Side-chain changes in a minibinder against Immunity protein 50

The target is Immunity protein 50, or possibly one domain of it: MDLIHLAGPDGDRCIVRVTGRFQPGVLTGHDILHADVLASASFVDARLDLYLFPHDLDSWEQQLSNLRPGQTASIGGERGLSLDIHMHEDGWLSIQVSDPDRLTTVLGTRPQGDWIAEHRGRLEQVRLAWPREVIETAPGAYEWSPNRKR

The starting design is a minibinder of 68 residues: SVMRRLRARDEDGDEATAYVEEEDGELINAAFKMPGRSDVFSAYLDEDDNAVVEFPSGEEVTFEYLDR

Computed backbone of the complex, before any changes:
């Protein structure tokens, strides 16, 4: 299930594909999602691991909601894998996939239609597929939700 | 069991966020997220209740919890 799916001219692609929970049924890892970051261009074909905490999804939602031409939406981390989508004034996207231990690549695309609305929809689908099941029951204390499905 | 979000610091002063499972007052499991990274690591406890994180390189780094 693709949280991010952006294709450029000539078959270039940048995909963030959520594959499942980091540690299903383990309190500390159940709500952490694993994703494959797939970066494909004529000169590179890369698969990188991305782990998404609940707050990473919240931050991504806020960034998509606030994104304007001339600004960048980002997911990942500045010291590791980072995916940065810069929206140019004319609607062109520059997509940078950076991993300081492996590679940096930049892809370009002009998306069809309202790609921000599409990607907000993708985030909603990811949240429906892997709902948060660990909740804060007191300040700094987290437990399995009483409504958790087994 | 209860999960707590704790701050931790290694011997070099680098901080991490630890998501720690606690059962009957004992820390039994942890997931570690380093600031500015997209990696997640599991940890076990040493005899002093410090977290030992093993990296894919085989290196082990010990973190002390700051706000336990």
């Amino acid at each position: 299930m693709d949280l991010i799916h952006l294709a450029g001219p000539d078959g270039d692609r940048c995909i963030v594909r959520v594959t499942g929970r980091f540690q299903p049924g383990v309190l500390t890892g159940h709500d952490i999602l694993h994703a494959d970051v797939l970066a494909s261009a004529s000169f590179v074909d890369a698969r990188l691991d991305l782990y998404l905490f609940p707050h990473d999804l919240d931050s991504w939602e806020q960034q998509l909601s606030n994104l304007r031409p001339g600004q960048t939406a980002s997911i990942g981390g500045e010291r590791g894998l980072s995916l940065d989508i810069h929206m140019h004034e004319d609607g062109w996207l520059s997509i940078q996939v950076s991993d300081p231990d492996r590679l940096t690549t930049v892809l370009g695309t002009r998306p069809q239609g309202d790609w921000i609305a599409e990607h907000r929809g993708r985030l909603e689908q990811v949240r429906l597929a892997w709902p948060r099941e660990v909740i804060e029951t007191a300040p700094g204390a987290y437990e399995w939700s009483p409504n958790r499905k087994r | 069991s209860v999960m707590r979000r704790l701050r931790a610091r290694d011997e070099d002063g680098d901080e991490a966020t630890a998501y720690v499972e606690e059962e009957d007052g004992e820390l039994i499991n942890a997931a570690f997220k380093m600031p500015g990274r997209s990696d997640v690591f599991s940890a076990y406890l040493d005899e002093d209740d410090n977290a030992v994180v093993e990296f894919p390189s085989g290196e082990e780094v010990t973190f002390e919890y700051l706000d336990r």

Every structure and every effect on binding here is a prediction, plausible perhaps, but not measured.

The binder's first strand lies against a target strand, where binder M3 makes a backbone hydrogen bond with target Y142 and rests its side chain on target L27, T28 and Y142. Further across the sheet, binder N29 and A31 meet target T28, while binder Y19, K33 and V40 gather around target F53. The binder loop from G36 to S38 hydrogen-bonds to the target backbone at Y51 and from E78 to G80, and binder R37 forms a salt bridge with target D101. Each mutant is made from the incumbent, the best design so far, and is compared with it. Edits always name binder residues.

1. A31I is expected to help, and this mutant becomes the incumbent. Both side chains sit against target T28 from strand 3, but the larger isoleucine probably fills the space beside that loop better. Elsewhere, binder R5 gains a backbone hydrogen bond with target G140 and binder S38 meets target G76, while binder V40 loses contact with target I32.

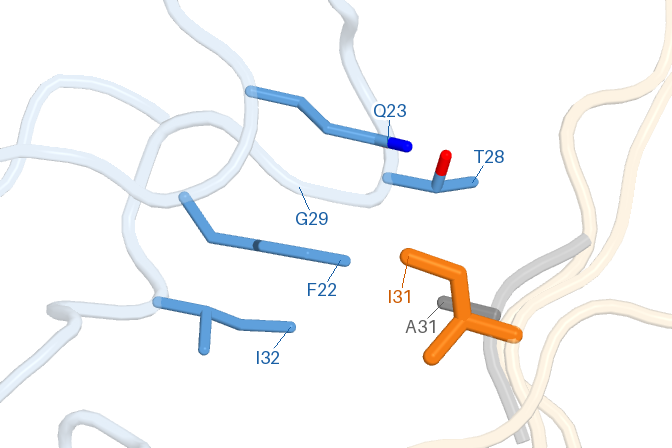
A31I is shown near target F22, Q23 and T28, with the old side chain gray, the new one orange and target residues blue. Throughout, dashed lines are the polar contacts of just the one model drawn; the discussion ignores those that don't recur across predictions.

2. With Y19L/I31A, predicted binding is reduced. Leucine on strand 2 keeps the tyrosine's contact with target F53 and also reaches target T28, but hydrogen bonds from binder R5, N29 and R37 are lost. Undoing the previous edit could account for the decline, so the leucine's own effect is unclear. The incumbent keeps Y19 and I31.

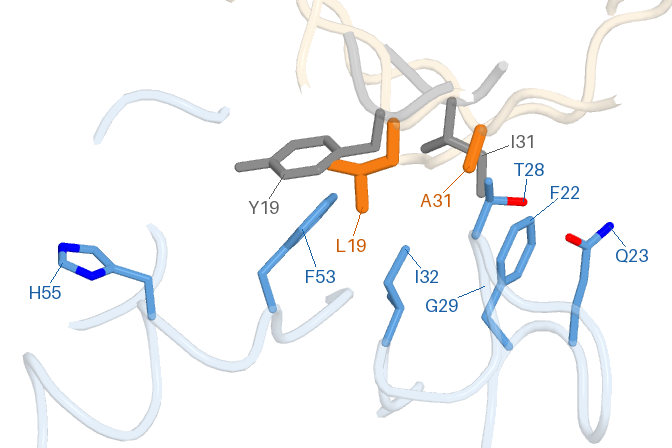
Y19L/I31A is shown with target F22, T28, F53 and H55.

3. P35D leaves predicted binding about the same and is not kept. This loop position hydrogen-bonds to target R79 through its backbone with either residue, which may be why the side chain matters little.

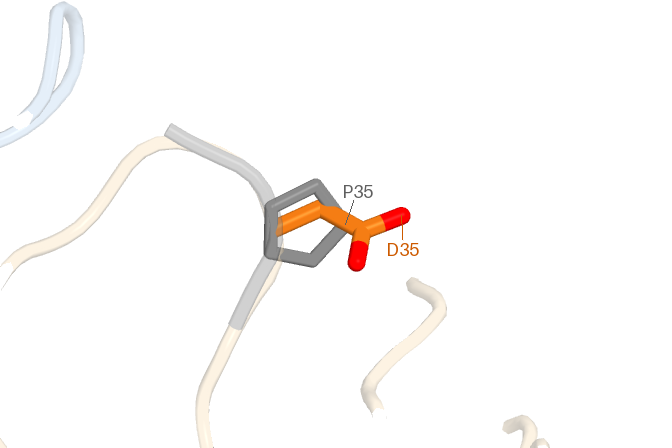
P35D is shown with no target residue close enough to draw.

4. S42R is expected to make little difference, so the incumbent stands. In the incumbent, this strand 4 serine has no stable contact with the target. Arginine only grazes target Q23, and binder S38 loses a hydrogen bond to the backbone of target L81.

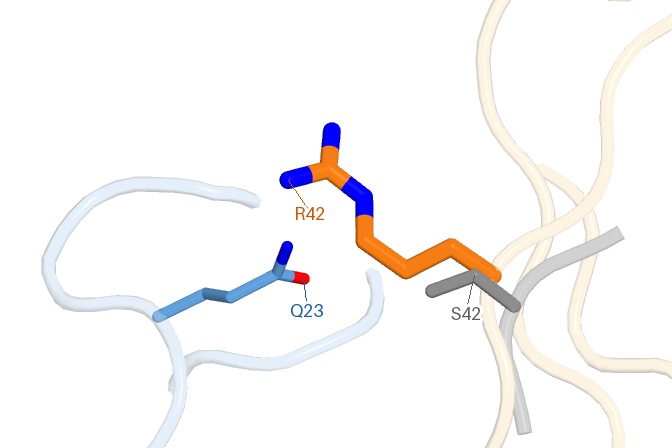
S42R is shown beside target Q23.

5. I31Y is predicted to impair binding greatly, and isoleucine stays. Tyrosine keeps the contact with target T28, adds target F22 and Q23, and hydrogen-bonds to the latter. Meanwhile binder K33 gains a salt bridge with target D56, and binder R37 loses its bridge with target D101. The ring may be too large to fit without shifting the binder, a reminder that added contacts need not mean a better interface.

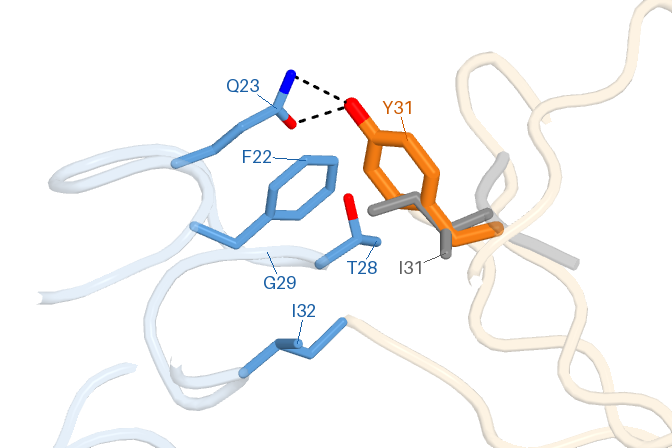
I31Y is shown among target F22, Q23 and T28.

6. V40W is expected to hurt badly and is dropped. The strand 4 valine nestles among three aromatic target residues, F22, Y51 and F53. With tryptophan the binder cannot be placed reliably, presumably because a space that suits valine has no room for a double ring.

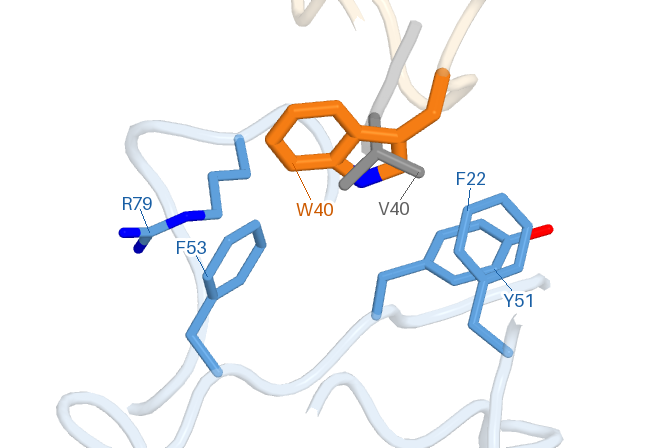
V40W is shown with target F22, Y51, F53 and R79.

7. For V2Y/R4N, predicted binding is reduced, and neither edit is kept. On strand 1, valine lies against target A141 and E143, whereas tyrosine only brushes target L27, Y142 and E143. Position 4 skims target G140 and A141 both before and after. Looser packing at position 2 is a plausible cause, though the two edits are not separated.

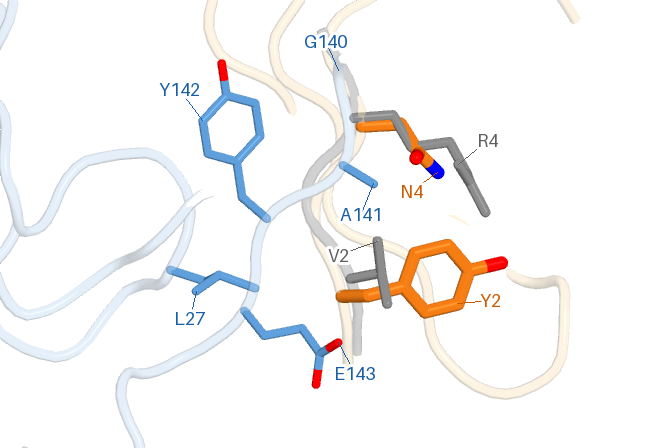
V2Y/R4N is shown alongside target L27 and G140 to E143.

8. M3F is predicted to impair binding severely, so methionine remains. Its flexible chain fits among target L27, T28 and Y142, while the mutant has no dependable placement. Phenylalanine is also hydrophobic, but its rigid ring probably cannot follow the same contour.

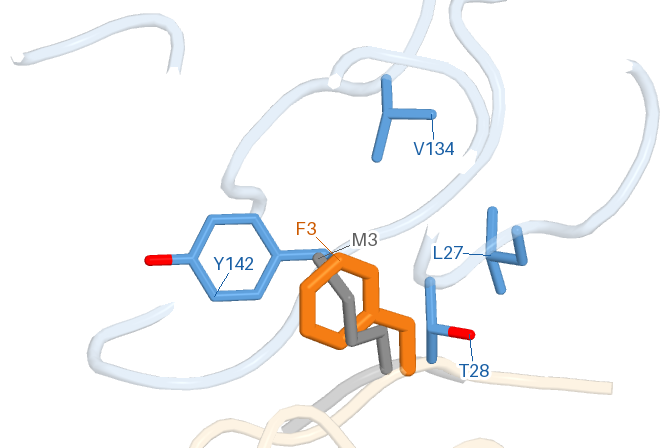
M3F is shown with target L27, T28, V134 and Y142.

9. I31A/S38D is expected to hurt a great deal and is discarded. The mutant gives up the isoleucine against target T28, along with a loop serine that touches target G76 and hydrogen-bonds to the backbones of target Y51 and L81. Its own contacts are uncertain. A carboxylate may be poorly tolerated so close to the target backbone, although the return to alanine probably shares the blame.

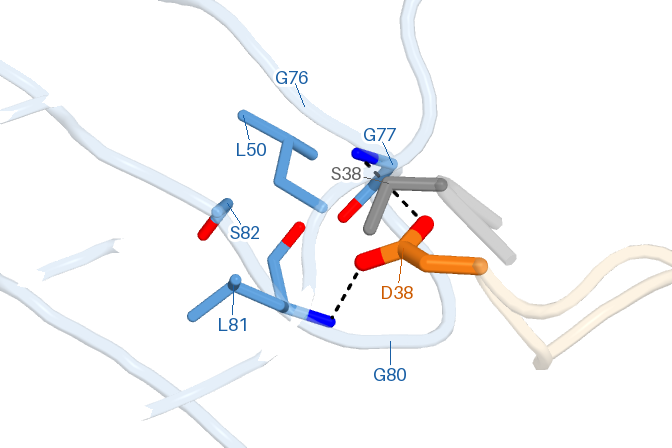
S38D is shown near target L50, G76, G80 and L81.

10. After K33E, predicted binding is essentially unchanged, and lysine is retained. Both side chains reach target F53 from strand 3. Glutamate adds packing and a hydrogen bond with target H55, but brings its negative charge near target D56, and the salt bridge from binder R37 to target D101 disappears. The gains and losses may cancel.

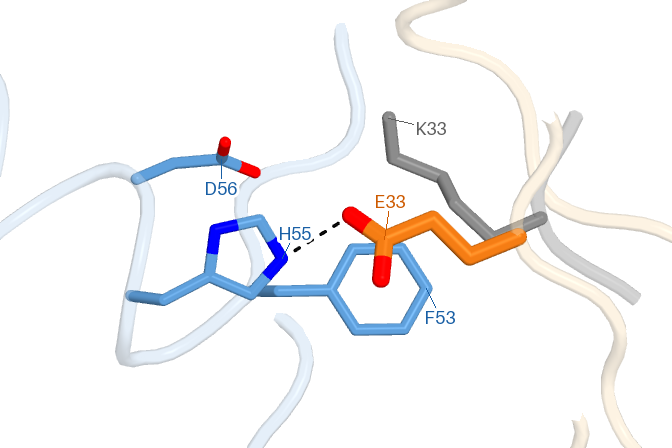
K33E is shown beside target F53, H55 and D56.

11. S42R/F63Y is predicted to improve binding, and both edits pass into the incumbent. Arginine lightly touches target F22 and Q23 where serine had no lasting contact, and position 63, on strand 7, has none with either ring. Since S42R alone is neutral, the gain seems to need F63Y, by itself or in combination. The contacts do not explain why.

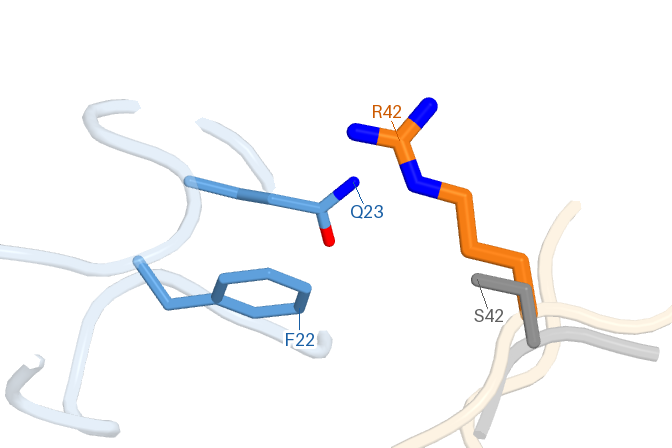
S42R is shown with target F22 and Q23.

12. With M3E/R5E, predicted binding is sharply reduced, and the incumbent holds. Methionine supplies the packing around target Y142, and binder R5 pairs with the backbone of target G140. No trustworthy arrangement emerges for the mutant. Placing a charge in the methionine's largely nonpolar site is a likely cost, but R5E may contribute too.

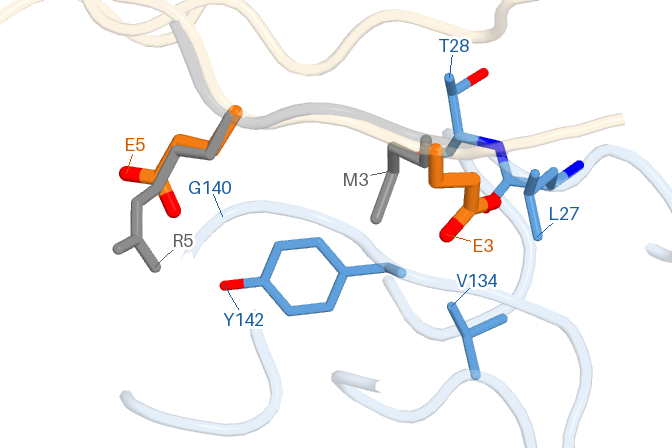
M3E/R5E is overlaid on the earlier design's pose, near target L27, T28, G140 and Y142.

13. Y19N/G36Q is expected to hurt severely and is set aside. In the incumbent, the tyrosine leans on target F53 and the glycine makes backbone hydrogen bonds with target E78 and R79. How the mutant sits is unresolved. Asparagine offers less packing surface, and glutamine may resist a loop shape that glycine adopts easily, so either edit could be responsible.

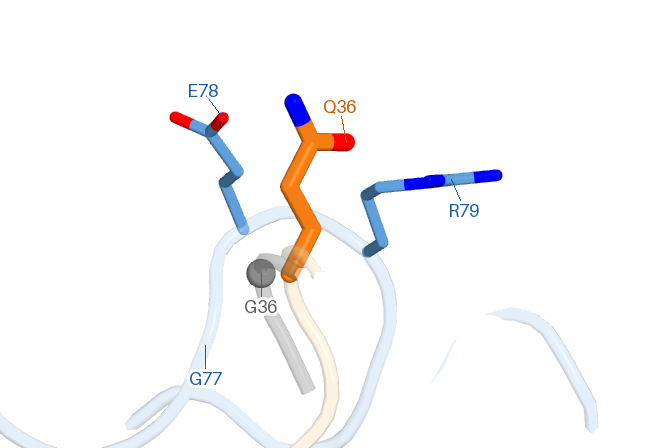
G36Q is overlaid on the earlier design's pose, beside target G77, E78 and R79.

14. Y19P greatly reduces predicted binding and is not carried forward. The ring that meets target F53 is gone, and the binder's position becomes uncertain. Proline also lacks a backbone NH and fits poorly in most strands, so it may disrupt strand 2 itself.

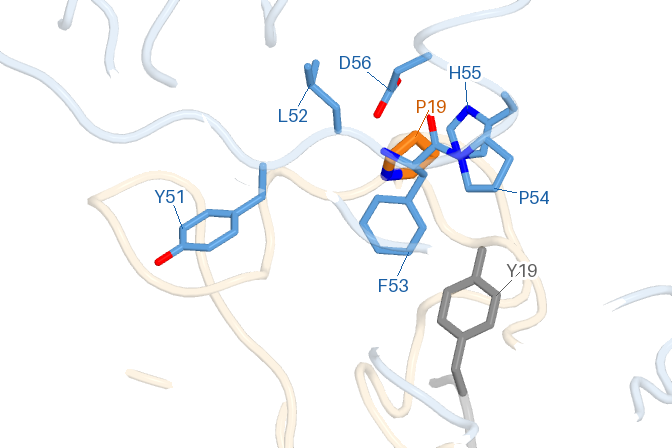
Y19P is overlaid on the earlier design's pose, with target Y51 to D56.

15. M3W is predicted to impair binding heavily, and the incumbent keeps methionine. No reliable arrangement replaces its packing against target L27, T28 and Y142. As with phenylalanine, the site appears to need a slim, flexible shape as well as hydrophobic character.

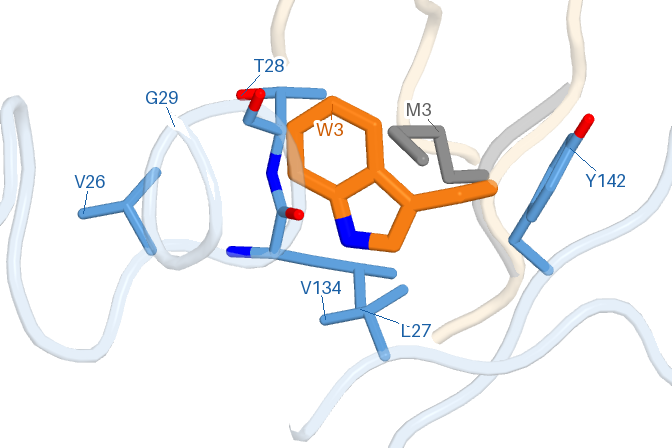
M3W is overlaid on the earlier design's pose, among target L27, T28, V134 and Y142.

16. With F32I, predicted binding is greatly improved, and the mutant becomes the incumbent. Neither residue makes a stable target contact from this strand 3 position. Elsewhere, binder R42 settles against target F22 and hydrogen-bonds to its backbone, and binder R37 gains contact with target G80, while binder S38 loses its backbone-to-backbone bond with target Y51. Side chains alternate along a strand, so position 32 probably faces the binder's core, where repacking could adjust how the sheet meets the target.

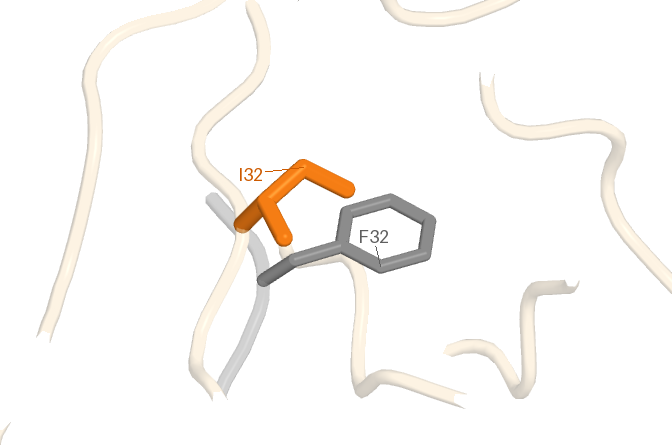
F32I is shown with no target residue near enough to draw.

The best design overall carries A31I/F32I/S42R/F63Y. Its interface is modelled with confidence, and its predicted binding is much improved over the start.

Its sequence is: SVMRRLRARDEDGDEATAYVEEEDGELINAIIKMPGRSDVFRAYLDEDDNAVVEFPSGEEVTYEYLDR

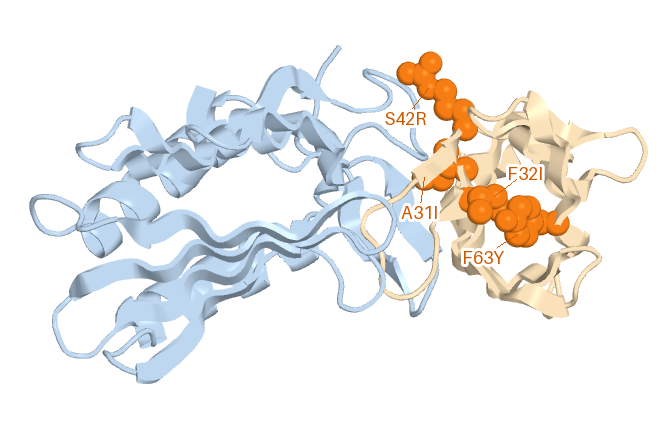
The whole final complex is shown with the target pale blue, the binder pale orange and the side chains that differ from the start as orange spheres.

For this target, the predictions favor hydrophobic side chains of closely matched size: a flexible methionine at binder position 3 against target L27, T28 and Y142, an isoleucine at 31 against target T28, and a compact valine at 40 among target F22, Y51 and F53. The favored design also keeps binder V2 beside target E143 and binder Y19 on target F53, which either lysine or glutamate at binder position 33 can also reach.

Around these, it retains backbone pairing along strand 1 and the binder loop G36, R37 and S38, which bonds to the target backbone and to target D101. Binder R42 engages the backbone of target F22 once position 32 is isoleucine, so residues without target contacts deserve attention too. The predictions argue against aromatic rings at binder positions 3, 31 and 40 and against proline at 19. Less certainly, since they come only in paired edits, acidic residues at 3 or 38 and glutamine at 36 are also disfavored.